Let's start with the target, a DUF5348 domain-containing protein from Eubacteriales; DUF stands for domain of unknown function. Every structure and every verdict on binding you'll hear here comes out of a computer model, and none of it has been measured at the bench.

Here is the target's sequence: MIRKGYLAYNHRYSRYEIVFSTDETYMLHCGDCFSIYDTDSGHYVPTRIEYDTNWYLIGTSLKTGALVKINM

The binder is a nanobody, a single antibody domain that reaches its target mostly through three loops, CDR1, CDR2 and CDR3. Its residues are numbered straight along the chain, not by an antibody scheme.

The starting design reads: QVQLQESGGGLVQAGGSLRLSCAASGSISIIERMGWYRQAPGKLRELVAAIYAGVITFYADSVKGRFTISRDNAKNTVYLQMNSLKAEDTAVYYCNALITSSSEEYEYWGQGTQVTVSS

A model of the two together, with the target as the first chain:
């Protein structure tokens, strides 16, 4: 099932999460794959979140508020 | 120890507008979420609108297109602009904030402000 949500940083756990609603989030772990909306291209692009000193996404910028889709 | 102060409630005719404000004060650290809930007599408290991380907004279906939540990060204040008000919007509106301090998450509620929409 494809779900849309937004990336946000959770300061309690020091991890990014996908926020689907006020009551439902998905805490991200290294290696989790999803698509992120690239405002420059106007398309969702596949990416993966990883951690090395800081959290980052493969091939794109990690930004709070970015629109994402994840298959779960 | 955080305090939430609501303002802007009152009596308004259907079709009118009100703007609610909620200012957070005290030992403010990191605000994860601020939002507005409402409770009408005999009903459960329900979400109206919330803002996460200062930029991500959610709205109840019943208020989409009519209400707008916004936040002034410099003032730790959240606003709810309520347009095209209906009798069904009559309720006590409560401000809510979720704040993280020292790896602990704390939830705060305001005392509530009454909104009454007359037909």
């Amino acid at each position: 099932m494809i779900r849309k949500g937004y990336l946000a940083y959770n300061h309690r756990y020091s991890r990014y999460e996908i926020v689907f609603s006020t009551d439902e989030t998905y805490m991200l772990h290294c290696g989790d794959c999803f698509s992120i909306y690239d405002t420059d291209s106007g398309h969702y692009v596949p990416t993966r979140i990883e951690y090395d000193t800081n959290w980052y996404l493969i091939g794109t910028s990690l930004k709070t508020g970015a629109l994402v889709k994840i298959n779960m | 120890q955080v305090q939430l102060q609501e303002s802007g409630g009152g009596l308004v005719q259907a079709g009118g507008s009100l703007r609610l404000s909620c200012a957070a004060s005290g030992s403010i650290s990191i605000i994860e979420r601020m939002g507005w809930y409402r409770q009408a007599p005999g009903k459960l408290r329900e979400l109206v609108a919330a803002i996460y991380a200062g930029v991500i907004t959610f709205y109840a279906d019943s208020v989409k297109g009519r209400f707008t939540i916004s936040r002034d990060n410099a003032k730790n204040t959240v606003y709810l602009q309520m347009n095209s008000l209906k009798a069904e919007d009559t309720a006590v509106y409560y401000c809510n904030a979720l704040i993280t301090s020292s790896s602990e998450e704390y939830e705060y509620w305001g005392q509530g402000t009454q909104v009454t929409v007359s037909s």

In the model, this nanobody sits against strands and neighboring loops of the target. From CDR1, I30 packs against the target's H11, and E32 hydrogen-bonds to H11, both side chain and backbone. CDR2 supplies most of the greasy contact: F58 lies over Y6, V19, F20, S21 and T22, I56 rests on Y6 and G65, and Y52 touches V19. Framework residue L47 packs on T22. From CDR3, T100 contacts H11 and R12, and E105 lies along R12. This design is our first template, the one each change is compared with until something replaces it.

Trial 1 makes two changes, I30Y→ in CDR1 and E105→D in CDR3. In the template, I30 packs on the target's H11 and E105 packs on R12. The I30→Y/E105→D variant has been scored against the template, and its predicted binding is judged far better. Y30 still packs on H11, now with an aromatic ring, while D105 forms a salt bridge with R12. Elsewhere, V55 now packs on T64, and E32 ends up near E17, a like charge. The ring and the salt bridge are both plausible contributors, but the pair can't be separated here. This variant becomes the template.

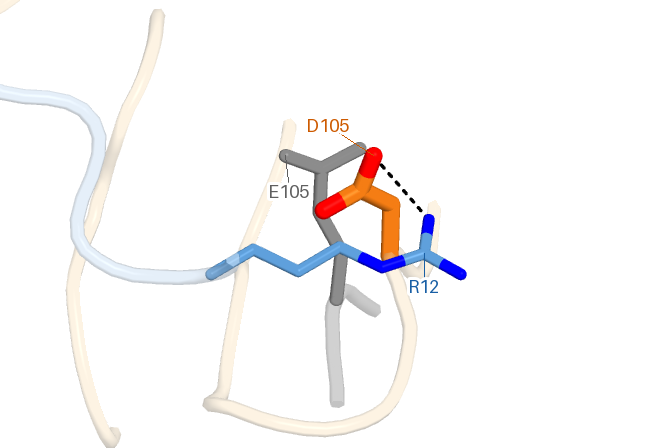
Close-up of E105→D, with the old side chain in gray, the new one in orange and the target's R12 in blue. Here and below, any dashes link polar atoms that lie close in one sampled model; the description keeps to bonds found in a majority of the models.

Trial 2 stays in CDR2 with V55→N/F58→N. V55 packs on the target's T64, and F58 covers Y6, V19, F20, S21 and T22. So, the V55→N/F58→N variant versus the template: it is predicted to bind far weaker. The model no longer finds a placement it trusts, so there are no new contacts to read. Asparagine is polar and much smaller than phenylalanine, so a likely reason is lost hydrophobic cover, though the two changes came together. The template stays.

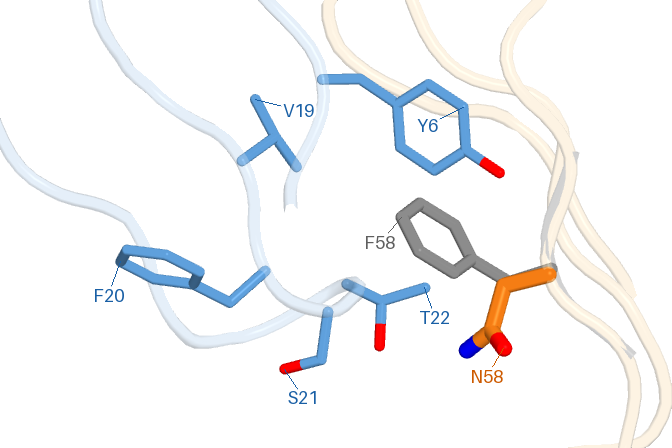
Close-up of F58→N, laid onto the template's pose, with the target's Y6, V19, F20, S21 and T22.

Trial 3 pairs R33→T in CDR1 with Y52→E in CDR2. In the template, R33 hydrogen-bonds to the backbone of the target's T22, packs on T22 and forms a salt bridge with D23. Y52 packs on A8 and V19 and hydrogen-bonds to E17. The variant's modelled affinity for the target drops sharply, and its pose can't be relied on. Threonine can't replace arginine's charge, and glutamate would put a negative charge near E17, so either change could plausibly hurt. The template is unchanged.

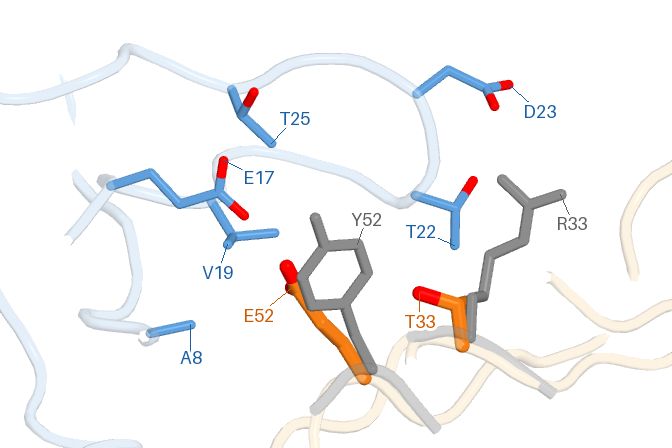
Close-up of Y52→E and R33→T, laid onto the template's pose, with the target's A8, E17, V19, T22, D23 and T25.

Trial 4 brings Y52→F in CDR2 together with E104→R in CDR3. Y52 has the contacts we've just seen, to A8, V19 and E17, while E104 only grazes the target's R12. Computationally, the binder carrying Y52→F/E104→R compares very unfavorably with the template. Again the model gives no dependable arrangement. Phenylalanine lacks the hydroxyl that could bond to E17, and arginine would bring a second positive charge toward R12; the trial can't say which matters more. We keep the template.

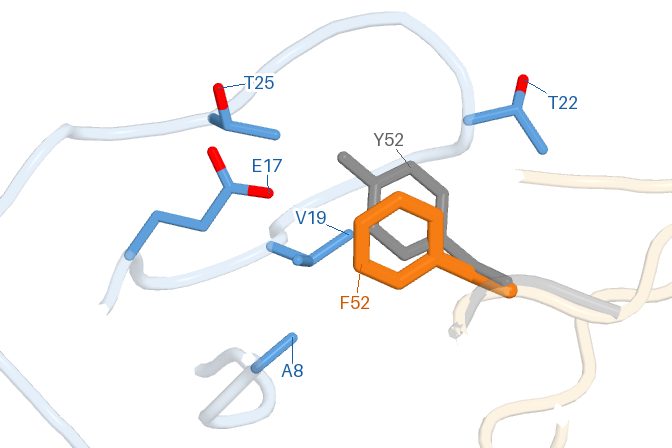
Close-up of Y52→F, laid onto the template's pose, with the target's A8, E17, V19, T22 and T25.

Trial 5 makes the changes A50→L, at the start of CDR2, and S102→G, in CDR3. Both old residues are peripheral: A50 has slight contact with the target's T22, and S102 has slight contact with H11 and R12. The A50→L/S102→G variant, scored against the template, is judged far worse in predicted binding. Its pose is too uncertain to interpret. Leucine is considerably bulkier than alanine, so crowding is one possibility, but glycine's added flexibility is another. The template carries on.

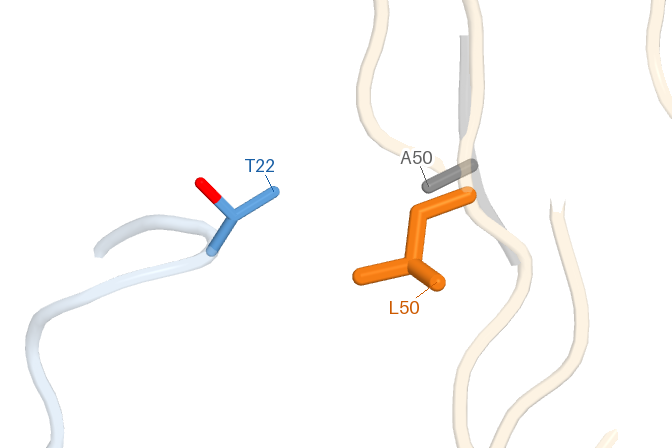
Close-up of A50→L, with the target's T22.

Trial 6 is a single change in CDR1, Y30→V. Y30 is the tyrosine that packs on the target's H11. So, Y30→V versus the template: the variant is predicted to bind weaker, by a plain margin. V30 still packs on H11, and T100 now packs there too, so the contact list alone doesn't explain the loss. Valine is smaller and has no aromatic ring, which probably makes for a poorer partner to histidine. The template holds.

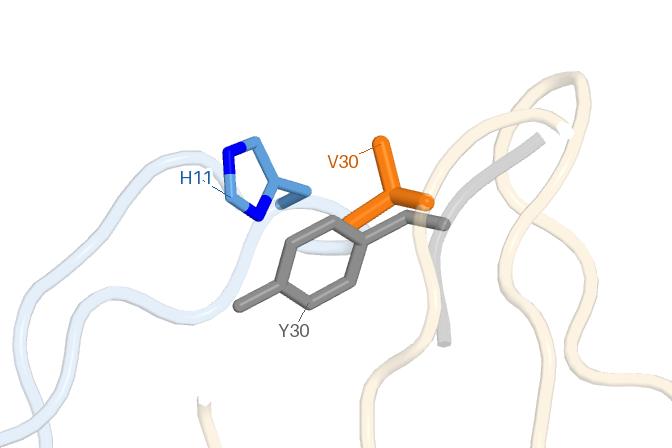
Close-up of Y30→V, with the target's H11.

Trial 7 is another single change, A53→T in CDR2. A53 is a small residue that lightly brushes the target's A8 and T64. The predicted affinity of the A53→T variant falls a long way, and the model loses confidence in how the two proteins fit together. Since nothing else changed, the effect belongs to this position. Threonine is larger and polar, so a tight fit around A53 is a reasonable guess, though no contacts are available to confirm it. The template remains.

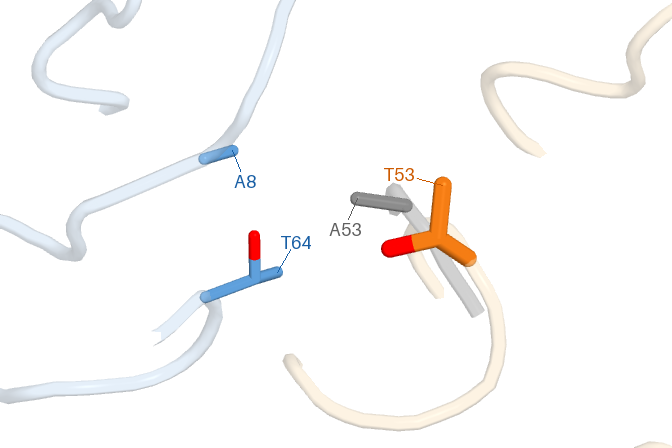
Close-up of A53→T, laid onto the template's pose, with the target's A8 and T64.

Trial 8 returns to position 30 with Y30→F, which keeps the ring and removes only the hydroxyl. The old tyrosine, again, packs on the target's H11. Computationally, the binder carrying Y30→F compares unfavorably with the template. F30 still packs on H11, while F58, over in CDR2, no longer packs on Y6. The hydroxyl seems to be worth something here, but the contacts don't show how. The template is kept.

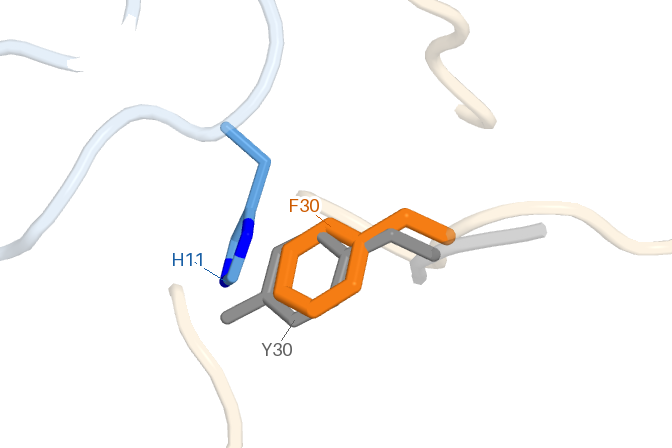
Close-up of Y30→F, with the target's H11.

Trial 9 combines E32→Q in CDR1 with E104→D in CDR3. In the template, E32 sits near the target's E17, negative beside negative, and E104 just reaches R12. Scored against the template, the E32→Q/E104→D variant is judged better in predicted binding. Q32 hydrogen-bonds to the backbone of Y9, and D104 has the same slight contact with R12 as before. Relief of the repulsion at E17 is the likelier reason, though the trial doesn't isolate it. This variant is the new template.

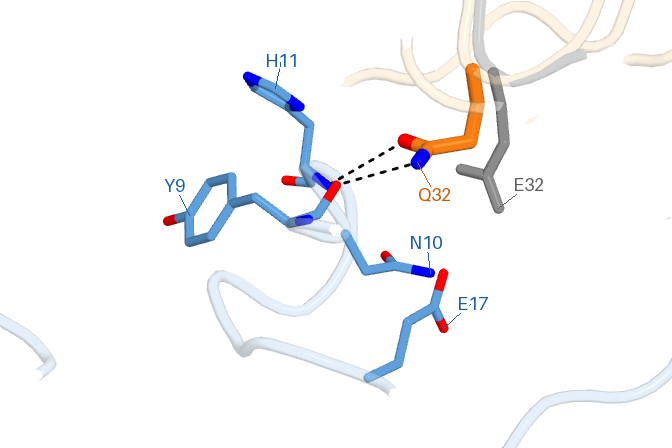
Close-up of E32→Q, with the target's Y9, N10, H11 and E17.

Trial 10 changes two neighbors in CDR3, S102→D/S103→K. S102 lightly touches the target's H11 and R12, and S103 lightly touches R12. So, S102→D/S103→K versus the template: the two are predicted to bind about the same. D102 keeps its slight contacts, and residue 103 now makes a hydrogen bond to R12 through its own backbone. That bond doesn't depend on lysine's side chain, which may be why so little changes. With no gain, the template stays as it is.

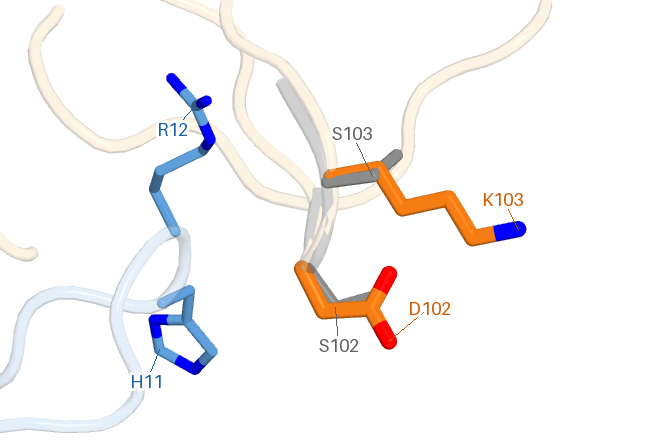
Close-up of S102→D and S103→K, with the target's H11 and R12.

Trial 11 tests Y52→I alone in CDR2. Y52 packs on the target's A8 and V19 and hydrogen-bonds to E17. The predicted affinity of the Y52→I variant decreases. I52 packs on T22 instead, and R33 loses both its packing on T22 and its hydrogen bond to the T22 backbone. Isoleucine offers neither an aromatic ring nor a hydroxyl, so it likely can't do tyrosine's double job. The template is retained.

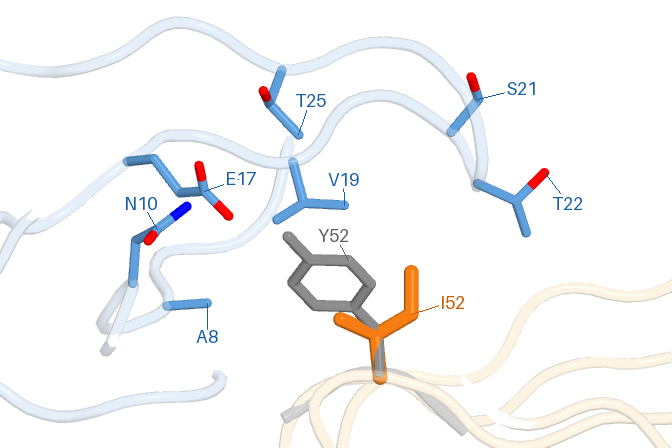
Close-up of Y52→I, with the target's A8, N10, E17, V19, S21, T22 and T25.

Trial 12 pairs R33→K in CDR1 with Y52→F in CDR2. In the current template, R33 packs on the target's T22 and hydrogen-bonds to its backbone, while Y52 makes its contacts to A8, V19 and E17. Computationally, the binder carrying R33→K/Y52→F fares far worse than the template. F52 still packs on A8 and V19 but has no bond to E17, and K33 is left with only slight contact to T22. Lost polar contacts are the likely reason, from one position or both. The template is unchanged.

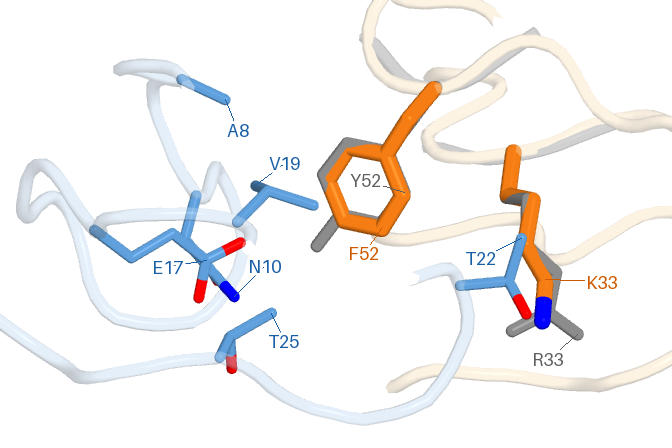
Close-up of Y52→F and R33→K, with the target's A8, N10, E17, V19, T22 and T25.

Trial 13 is I56→M in CDR2. I56 packs on the target's Y6 and G65. The I56→M variant has been scored against the template, and its predicted binding is judged far worse. M56 keeps both contacts and adds T64, but F58 no longer packs on F20. So more contacts at one position don't mean a better design. Methionine is longer and more flexible than isoleucine, which may disturb the packing, though the contacts only partly account for so large a drop. The template stays.

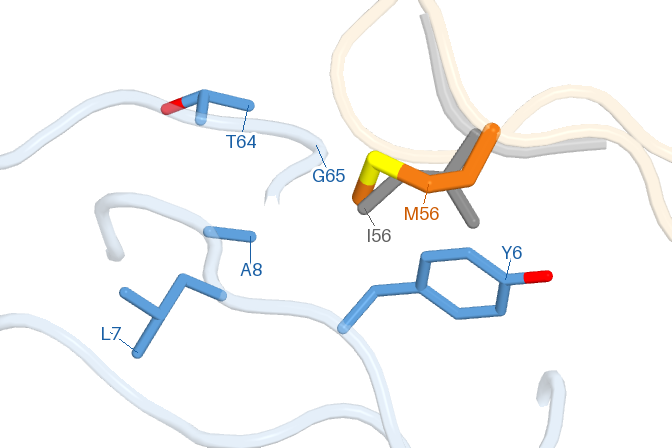
Close-up of I56→M, with the target's Y6, L7, A8, T64 and G65.

Trial 14 goes back to CDR1 with Q32→R. Q32 hydrogen-bonds to the backbone of the target's Y9, with E17 close by. So, Q32→R versus the template: the variant is predicted to bind tighter. R32 forms a salt bridge with E17, and the opposite charges offer a likely reason. CDR3 shifts its contacts as well: T100 packs on H11 and R12, and D104 takes over the salt bridge with R12 from D105. This variant becomes the template.

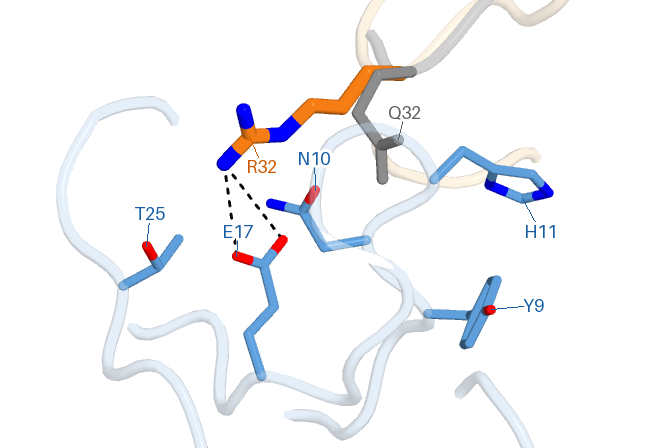
Close-up of Q32→R, with the target's Y9, N10, H11, E17 and T25.

Trial 15 joins Y30→I in CDR1 to F58→L in CDR2. Y30 packs on the target's H11, and F58 spans Y6, V19, F20, S21 and T22. The variant's predicted affinity falls steeply. I30 still packs on H11, but L58 keeps only Y6, S21 and T22, giving up V19 and F20. Leucine is smaller than phenylalanine and not aromatic, so reduced coverage is a fair inference, with the change at 30 possibly adding to it. The template carries forward.

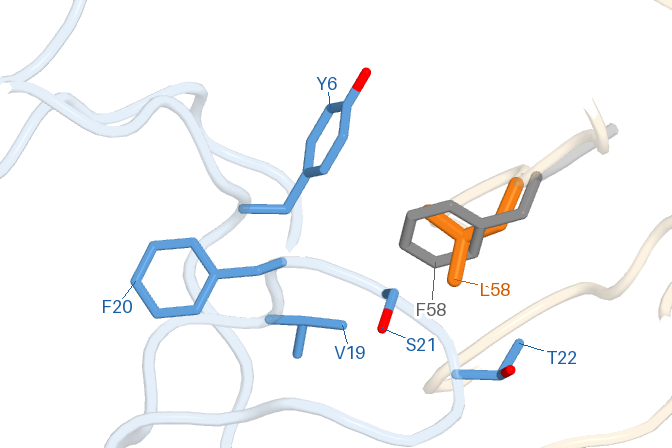
Close-up of F58→L, with the target's Y6, V19, F20, S21 and T22.

Trial 16 makes two CDR2 changes, A50→S/Y52→K. A50 only skims the target's T22, while Y52 packs on A8 and V19 and hydrogen-bonds to E17. Computationally, the binder carrying A50→S/Y52→K compares very poorly with the template, and no reliable pose comes out. Lysine's positive charge might have suited E17, but it brings no aromatic ring to cover A8 and V19. That is a plausible reason, with A50→S not ruled out. The template stands.

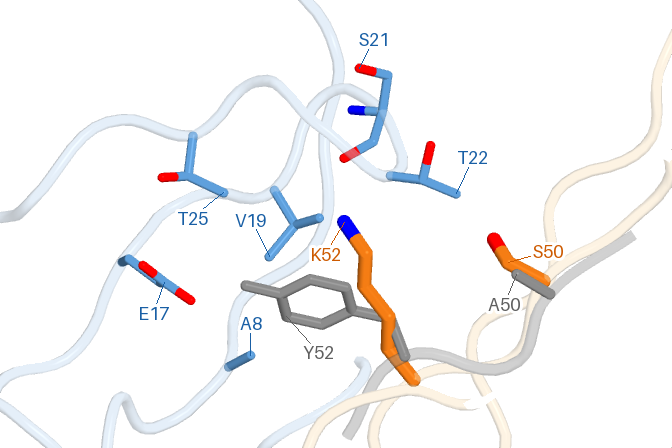
Close-up of Y52→K and A50→S, laid onto the template's pose, with the target's A8, E17, V19, S21, T22 and T25.

Trial 17 changes CDR3 with T100→P/D105→R. T100 packs on the target's H11 and R12, and D105 now has only slight contact with R12. The T100→P/D105→R variant, scored against the template, is judged far worse in predicted binding, and its pose is not one to trust. Arginine would set positive against positive near R12, and proline can restrict the loop's shape; either could contribute. The template is kept.

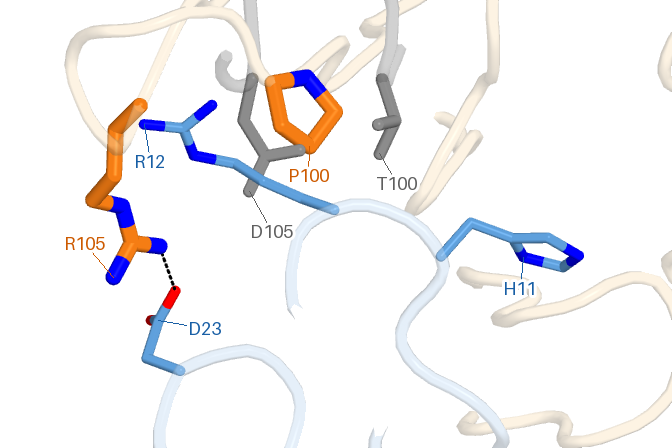
Close-up of T100→P and D105→R, with the target's H11, R12 and D23.

That leaves the variant from trial 14 as the best design overall, predicted to bind far better than the starting one. It differs from the start by I30→Y, E32→R, E104→D and E105→D.

Its sequence is: QVQLQESGGGLVQAGGSLRLSCAASGSISYIRRMGWYRQAPGKLRELVAAIYAGVITFYADSVKGRFTISRDNAKNTVYLQMNSLKAEDTAVYYCNALITSSSDDYEYWGQGTQVTVSS

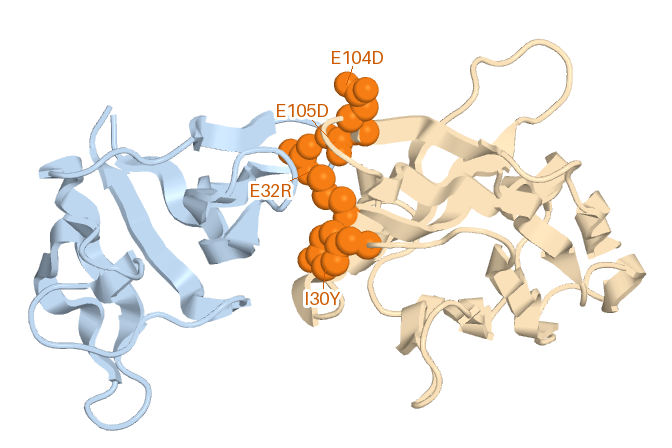
The whole final complex, with the target in pale blue, the binder in pale orange, and the side chains that differ from the start as orange spheres.

So what does this target want from a binder? The predictions favor an aromatic, hydrophobic center in CDR2. F58 covers the widest patch, from Y6 to T22, and both replacements fared badly, though always alongside another change. I56 prefers to stay isoleucine over methionine. Y52 seems to need both its ring and its hydroxyl, since every substitute scored worse, with isoleucine the only one tested alone. Next to them, A53 should stay small rather than become threonine, and A50 is best left alone, though it was never tested by itself.

Around that center, the predictions favor matching charge. Position 32 faces the target's E17, so arginine suits it better than glutamine, and glutamate looks least suitable. R33 serves T22 and D23, and both replacements came with losses, each shared with a change at Y52. Near the target's R12, acidic residues at 104 and 105 look favorable and arginine looks risky, again with doubt because those changes came in pairs. At position 30, tyrosine against H11 is preferred to valine or phenylalanine. Positions 102 and 103 tolerate aspartate and lysine together, with no predicted gain. What to avoid, then, is polar or undersized residues in the CDR2 center, negative charge beside E17 and positive charge beside R12.